Biochemist: The target is a ketosteroid isomerase from Bacteroidota, possibly just one domain of it: MTAKELLLEYLQNIQNPQRVAELFAEDGAIELPYFKSVNIPPRYQGKKEIETFISDLLEQAPTFEFINIKVLIETPEQVFAEYEINTVFNGKPYKQLYMGRLVSKNGKIVLLREACDTVPIERLKN

The starting binder is a nanobody: QVQLQESGGGLVQAGGSLRLTCALSERTSRILALGWFRQPPGKEREFVASLSAVFGTTHYTDSVKGRFTISRDNAENTLYLQMNSLKTEDTAVYYCAARLPGSGTGEEAYLYWGQGTQVTVSS

The two are predicted to dock like this:
Amino acid sequence: MTAKELLLEYLQNIQNPQRVAELFAEDGAIELPYFKSVNIPPRYQGKKEIETFISDLLEQAPTFEFINIKVLIETPEQVFAEYEINTVFNGKPYKQLYMGRLVSKNGKIVLLREACDTVPIERLKN
Amino acid sequence: QVQLQESGGGLVQAGGSLRLTCALSERTSRILALGWFRQPPGKEREFVASLSAVFGTTHYTDSVKGRFTISRDNAENTLYLQMNSLKTEDTAVYYCAARLPGSGTGEEAYLYWGQGTQVTVSS
Repeated sequence: MTAKELLLEYLQNIQNPQRVAELFAEDGAIELPYFKSVNIPPRYQGKKEIETFISDLLEQAPTFEFINIKVLIETPEQVFAEYEINTVFNGKPYKQLYMGRLVSKNGKIVLLREACDTVPIERLKN
Repeated sequence: QVQLQESGGGLVQAGGSLRLTCALSERTSRILALGWFRQPPGKEREFVASLSAVFGTTHYTDSVKGRFTISRDNAENTLYLQMNSLKTEDTAVYYCAARLPGSGTGEEAYLYWGQGTQVTVSS
């Protein structure tokens, strides 16, 4: 699978934590560097950590779904895209525009790094 | 295998405060939620508070809202329950518990439990 195909598979299967984890290499990672600014761990490495991260996300936001997916730059090994959510997180409205960079190797995700707005995250904290 | 150990229980006067500590035997990224439960004398065990492991979402039973605070120190691999404005009705054995991915939802999904620590609130 190309980097673009892996990203689309990730975005489309977000409701299935096991399927998401299968897309990653054994030491592959999800990173959200700006989570550090709001005291959330910014890196989840390995299939077990990734499955746990997605599982907690879906418990807080059971209808979580990516929309408005725009692939902007791609090579066979990397893709850069914008994608959004408009959902309910722990009973509160939650919107994001993500900018995501995905690096693939041997048909698996080795890195998915996402930038997001931290102000909406702060509003969720009560 | 996650092992949990409570400490910090004891005898306290009504209106006082107590902090319970739950040490986890290993740091694990696989814990989905951590919780505190209690068993009052002669009653069934009941939910007190929970904390989601990644996003830190908290839930409290109504009788403790505003008085109890659940928190976690990831560096120390430790869960806390700060109990303020204690009432005689808070007298119970307090348990910490852990829930992993794939264990379902609700209290039945907590598969790993500590041994309990006694809290006694005197009038």

How does it sit?

Structural biologist: Every structure and binding effect here is computed, not measured. Numbering is sequential along each chain, not by an antibody scheme. The nanobody lies along the target helix that carries Thr52, Asp56 and Glu59. From CDR1, Ser29 makes a backbone hydrogen bond to Thr52, and Leu32 rests on the helix. From CDR2, Ser52 and the backbones of Val54 and Phe55 hydrogen-bond to Asp56, while the Phe55 ring sits among the target's Phe35, Ile40, Phe53, Leu57 and Phe89. In CDR3, Arg99 forms a salt bridge with the target's Glu59.

Biochemist: Substitutions are always in the nanobody. What do Ala53→Arg and Pro101→Tyr do in the first round?

Structural biologist: The pair is predicted to bind far worse. Ala53 in CDR2 only grazes the target's Asp56, and Pro101 in CDR3 grazes Thr52 and Ser55. The variant has no reliable placement on the target. Larger side chains may not fit so close to the helix, though either could be responsible.

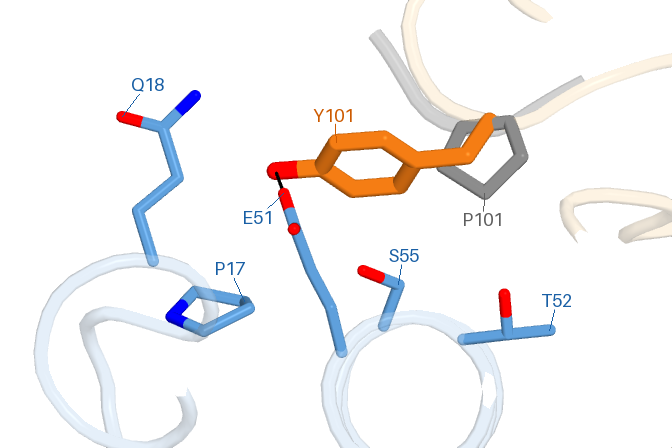
Pro101→Tyr near the target's Glu51, Thr52 and Ser55, with the old side chain gray, the new one orange and target residues blue. Here and below, any dashes link polar atoms that lie close in one sampled model; only those that persist from model to model count as bonds in the text.

Biochemist: What about Leu32→Tyr with Phe55→Leu?

Structural biologist: Predicted binding is far worse, and no convincing complex emerges. Leu32 originally lies against the target's Ser55, Asp56 and Glu59, where tyrosine may be too large. Leucine at 55 would probably fill less of the hydrophobic pocket than the ring does. The two effects cannot be separated.

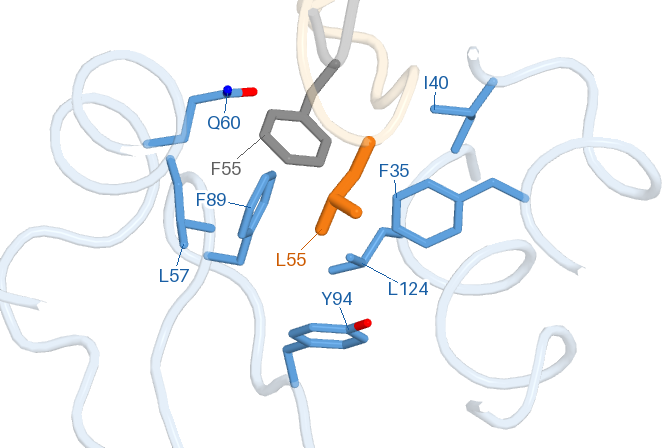
Phe55→Leu among the target's Phe35, Ile40, Leu57 and Phe89.

Biochemist: And Phe55→Val with Thr57→Val?

Structural biologist: This variant is also predicted to bind far worse, with its position left uncertain. Valine at 55 offers much less surface to the pocket, and valine at 57 lacks the hydroxyl that can hydrogen-bond to the target's Gln60. Both variants without Phe55 suggest that the ring matters, but neither changes it alone.

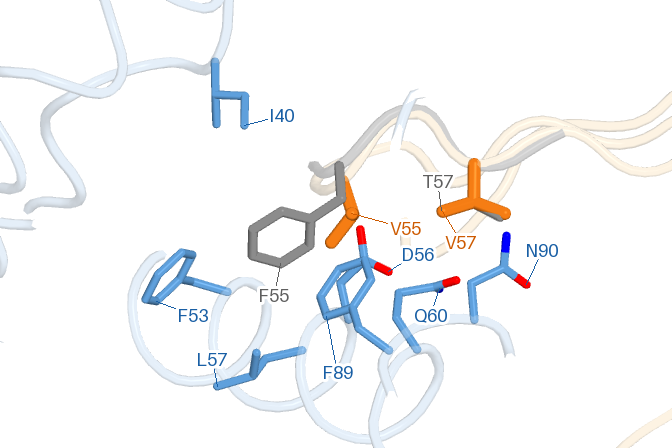
Phe55→Val and Thr57→Val laid onto the earlier design's pose, near the target's Phe53, Leu57, Gln60 and Phe89.

Biochemist: How does Ser29→Ala fare?

Structural biologist: It is predicted to bind about as well as the start, which remains the running best. The hydrogen bond to the target's Thr52 comes from this residue's backbone, and alanine keeps it. The serine hydroxyl appears dispensable.

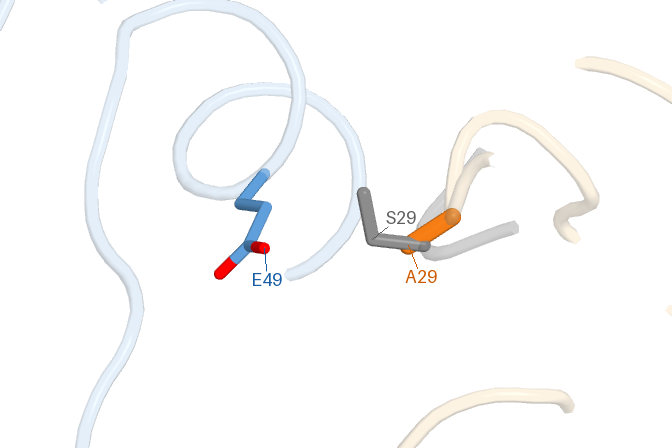
Ser29→Ala beside the target's Glu49.

Biochemist: And Ser29→Tyr at the same spot?

Structural biologist: That is predicted to bind worse. No dependable pose remains to show the bond to Thr52. Since alanine is tolerated, the likely trouble is the bulk of the ring at this part of CDR1.

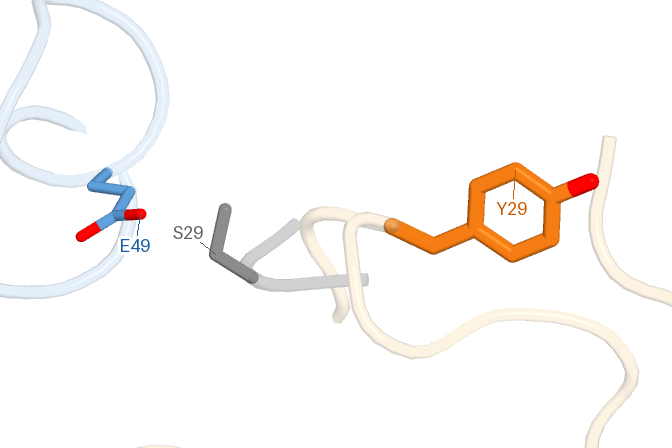
Ser29→Tyr laid onto the earlier design's pose, beside the target's Glu49.

Biochemist: What happens with Ser29→Glu and Leu32→Ile?

Structural biologist: Together they are predicted to bind far worse, without a clear docking position. Glutamate would bring a negative charge near the target's Glu49. Isoleucine branches closer to the backbone and may not reproduce leucine's fit against the helix. Either could explain the loss.

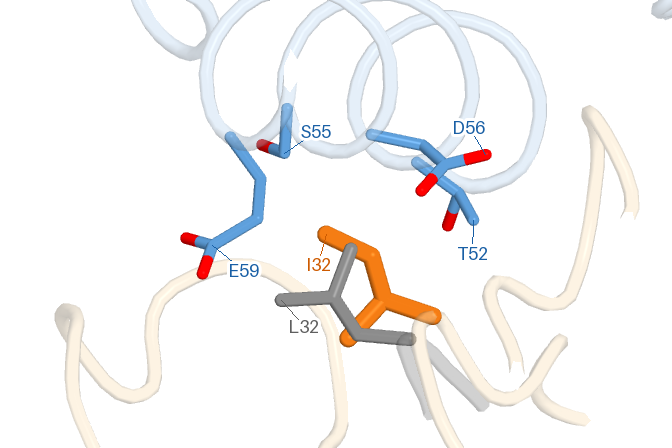
Leu32→Ile near the target's Thr52, Ser55, Asp56 and Glu59.

Biochemist: Suppose Ser29→Ala is combined with Val54→Thr?

Structural biologist: The prediction is far worse binding, with no settled pose. Ala29 alone makes little difference, which points to Thr54. Val54 nestles against the target's Tyr44, Phe53 and Asp56. Threonine has nearly the same shape but replaces a methyl with a hydroxyl, which probably suits those aromatic neighbours poorly.

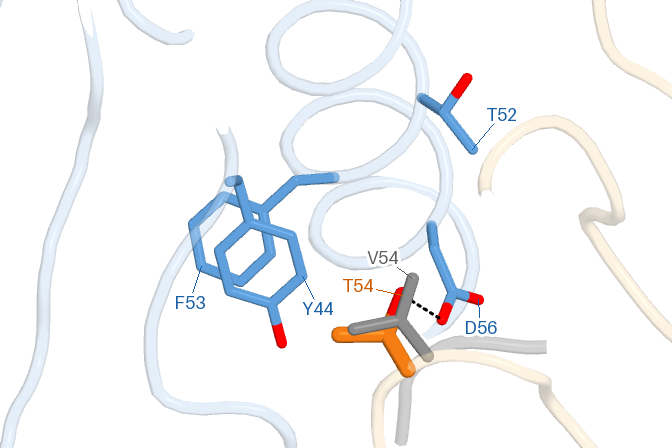
Val54→Thr near the target's Tyr44, Phe53 and Asp56.

Biochemist: What does Leu100→Arg do in CDR3?

Structural biologist: Predicted binding is essentially unchanged, so the substitution is not kept. Neither leucine nor arginine makes a lasting contact with the target, and the new charge seems to find no partner.

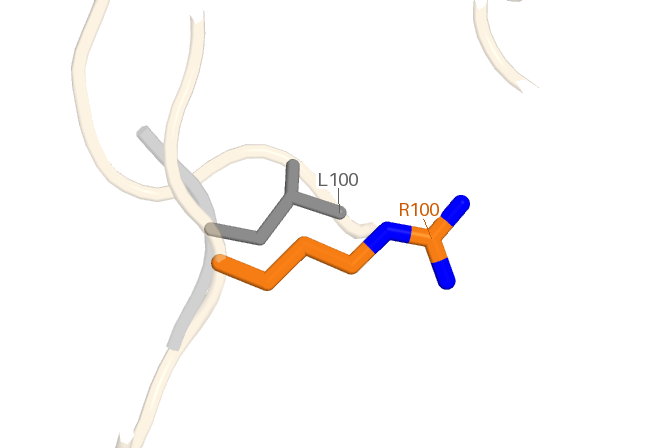
Leu100→Arg, with no target residue close enough to be drawn.

Biochemist: And Ser52→Trp in CDR2?

Structural biologist: It is predicted to bind far worse, and the nanobody can no longer be placed with confidence. Serine hydrogen-bonds to the target's Asp56. Tryptophan removes that hydroxyl and puts a large ring system where there is probably room only for something small.

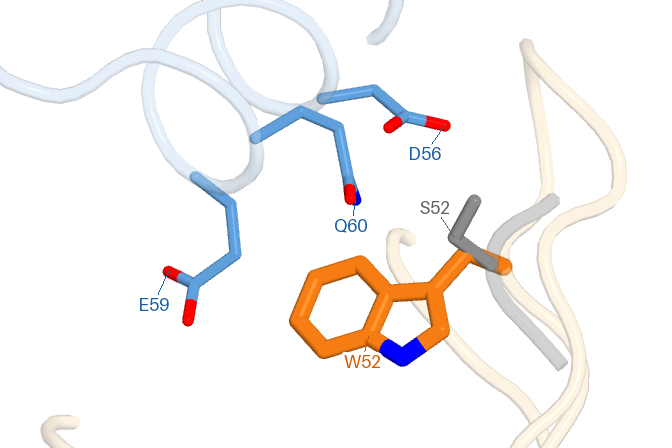
Ser52→Trp near the target's Asp56, Glu59 and Gln60.

Biochemist: What comes of Ala33→Pro with Gly56→Arg?

Structural biologist: This pair is predicted to bind better and becomes the running best. Gly56 has no steady contact, whereas Arg56 lies against Pro41 in a target loop. Position 33 stays out of steady contact, though proline might stiffen CDR1. The pose also shifts. The nanobody's Arg30 gains a salt bridge with Glu49, and Ile31 settles against Glu49 and Thr52. Meanwhile Ser29 loses its bond to Thr52, and Leu32 leaves Ser55 and Asp56. The gain cannot be assigned to either substitution alone.

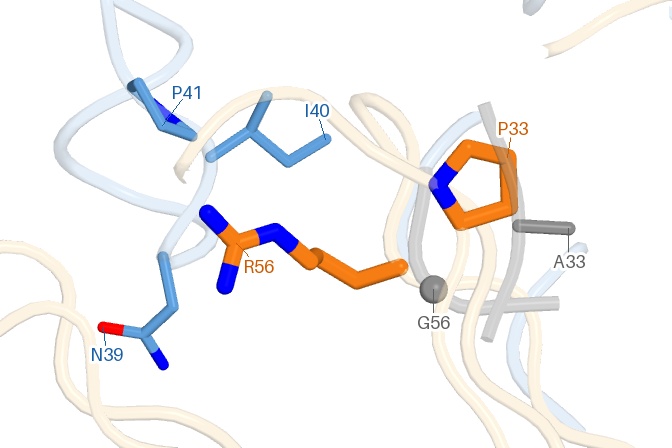
Gly56→Arg and Ala33→Pro, with the target's Asn39, Ile40 and Pro41.

Biochemist: On that background, what about Arg30→Gly and Thr57→Pro?

Structural biologist: They are predicted to bind far worse than the running best, leaving no trustworthy pose. Glycine cannot make the salt bridge to the target's Glu49. Proline gives up Thr57's hydrogen bonds, now to Gln60 and Asn90, and may distort CDR2. How much each contributes is unresolved.

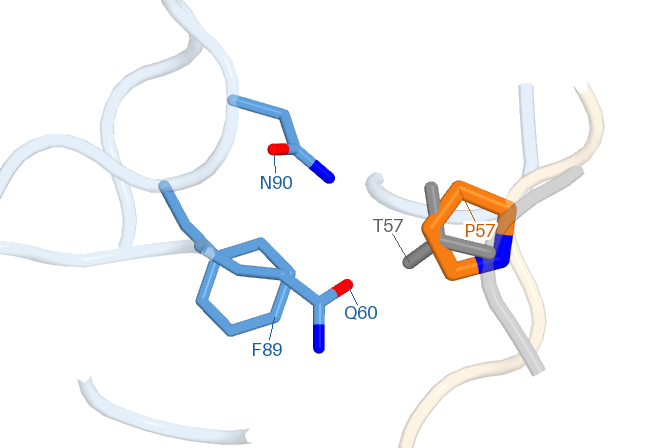
Thr57→Pro near the target's Gln60, Phe89 and Asn90.

Biochemist: And Ile31→Val with Ser52→Val?

Structural biologist: Far worse binding is predicted, again with an uncertain placement. Shortening Ile31 could loosen its fit against the target's Glu49 and Thr52. Ser52 now only brushes Asp56 and Gln60, but valine would put a branched, nonpolar group beside those polar residues. That agrees with the tryptophan result, without isolating position 52.

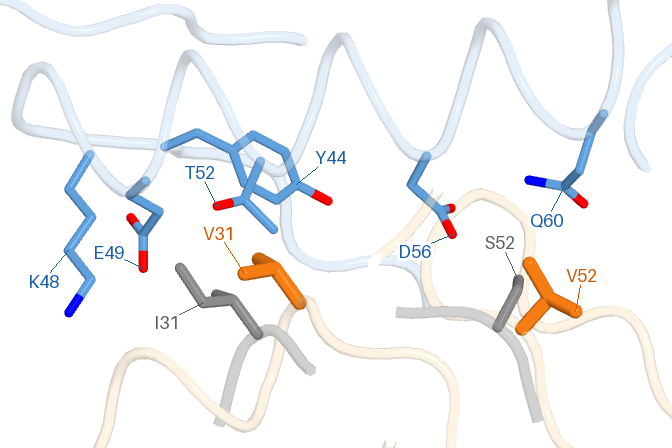
Ile31→Val and Ser52→Val near the target's Glu49, Thr52, Asp56 and Gln60.

Biochemist: How do Arg99→His and Pro101→Thr compare?

Structural biologist: This CDR3 variant is predicted to bind far worse, and no well-defined complex results. Histidine is shorter than arginine and mostly uncharged, so it is unlikely to keep the salt bridge to the target's Glu59. Pro101 now rests on Thr52, Ser55 and Asp56, and threonine may lose both that fit and the loop's rigidity. Either change could be the cause.

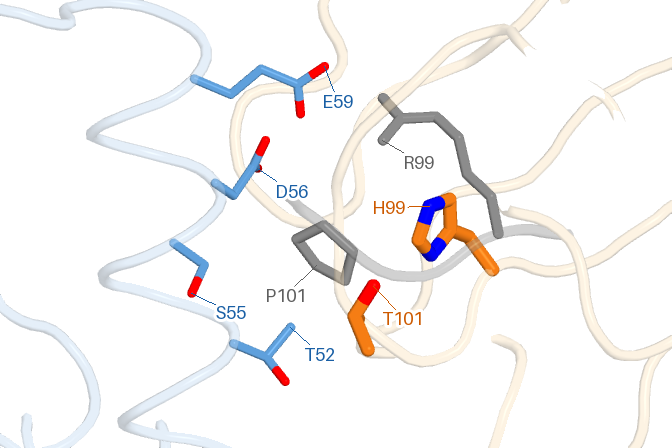
Pro101→Thr and Arg99→His near the target's Thr52, Ser55, Asp56 and Glu59.

Biochemist: What about Thr57→Ile alone?

Structural biologist: It is predicted to bind better and is carried forward. Threonine's hydrogen bonds to the target's Gln60 and Asn90 give way to packing against Phe89, Asn90 and Leu124. Nonpolar contact seems worth more here than those bonds. The earlier losses with valine and proline may therefore reflect their partner substitutions or their different shapes, rather than the missing hydroxyl.

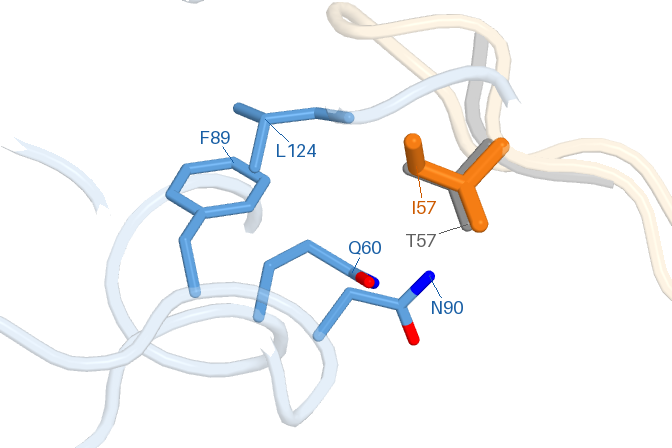
Thr57→Ile near the target's Gln60, Phe89, Asn90 and Leu124.

Biochemist: And Thr58→Ala with Ser103→Arg?

Structural biologist: The two are predicted to bind better and join the running best. Their own contacts do not explain it: position 58 has no steady contact before or after, and position 103 only skims the target's Glu59 either way. Elsewhere, the nanobody's Arg30 gains a hydrogen bond to the backbone of Arg43, Ser52 gains one to Gln60, and Phe55 reaches Tyr94, while Val54 loses touch with Tyr44. The effect may be indirect, and neither substitution can claim it.

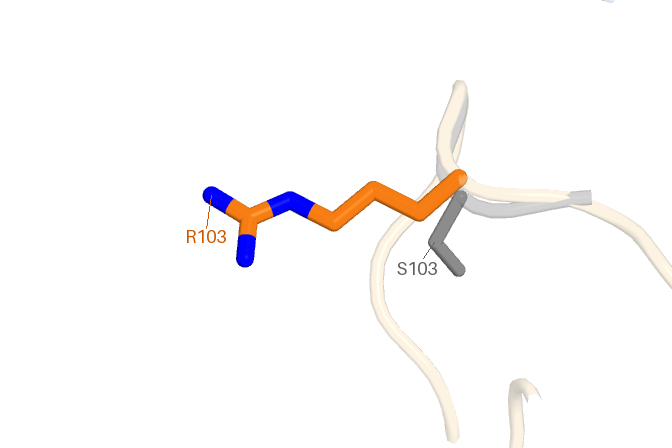
Ser103→Arg, with no target residue close enough to be drawn.

Biochemist: Which design is best overall?

Structural biologist: The one carrying Ala33→Pro, Gly56→Arg, Thr57→Ile, Thr58→Ala and Ser103→Arg. It is predicted to bind far better than the start, although its modelled interface is only moderately certain.

Its sequence is: QVQLQESGGGLVQAGGSLRLTCALSERTSRILPLGWFRQPPGKEREFVASLSAVFRIAHYTDSVKGRFTISRDNAENTLYLQMNSLKTEDTAVYYCAARLPGRGTGEEAYLYWGQGTQVTVSS

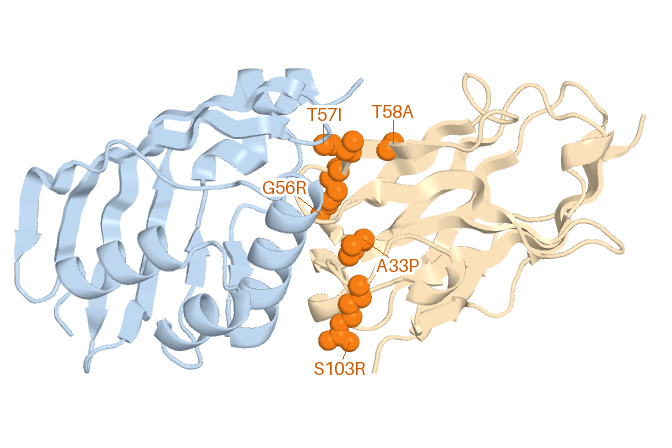
The whole final complex, with the target pale blue, the nanobody pale orange and side chains that differ from the start as orange spheres.

Biochemist: So what does this target want from a binder?

Structural biologist: The predictions favor a hydrophobic CDR2 tip flanked by polar anchors. The nanobody's Phe55 sits among the target's Phe35, Leu57, Phe89, Tyr94, Ile121 and Leu124, with nonpolar Val54 against Phe53 and Ile57 against Phe89. The backbones of Ala53 and Val54 hydrogen-bond to the target's Asp56, and small, polar Ser52 bonds to Gln60. Arginines at 30 and 99 pair with the helix's Glu49 and Glu59, Ile31 and Pro101 lie along that helix, and Arg56 covers the target's Pro41.

The clearest things to avoid are bulk at nanobody position 52, a polar side chain at 54 and, in the starting pose, a large ring at 29. The predictions also argue against shrinking Phe55, removing either salt bridge or enlarging Ala53 and Pro101, though that evidence comes only from paired substitutions.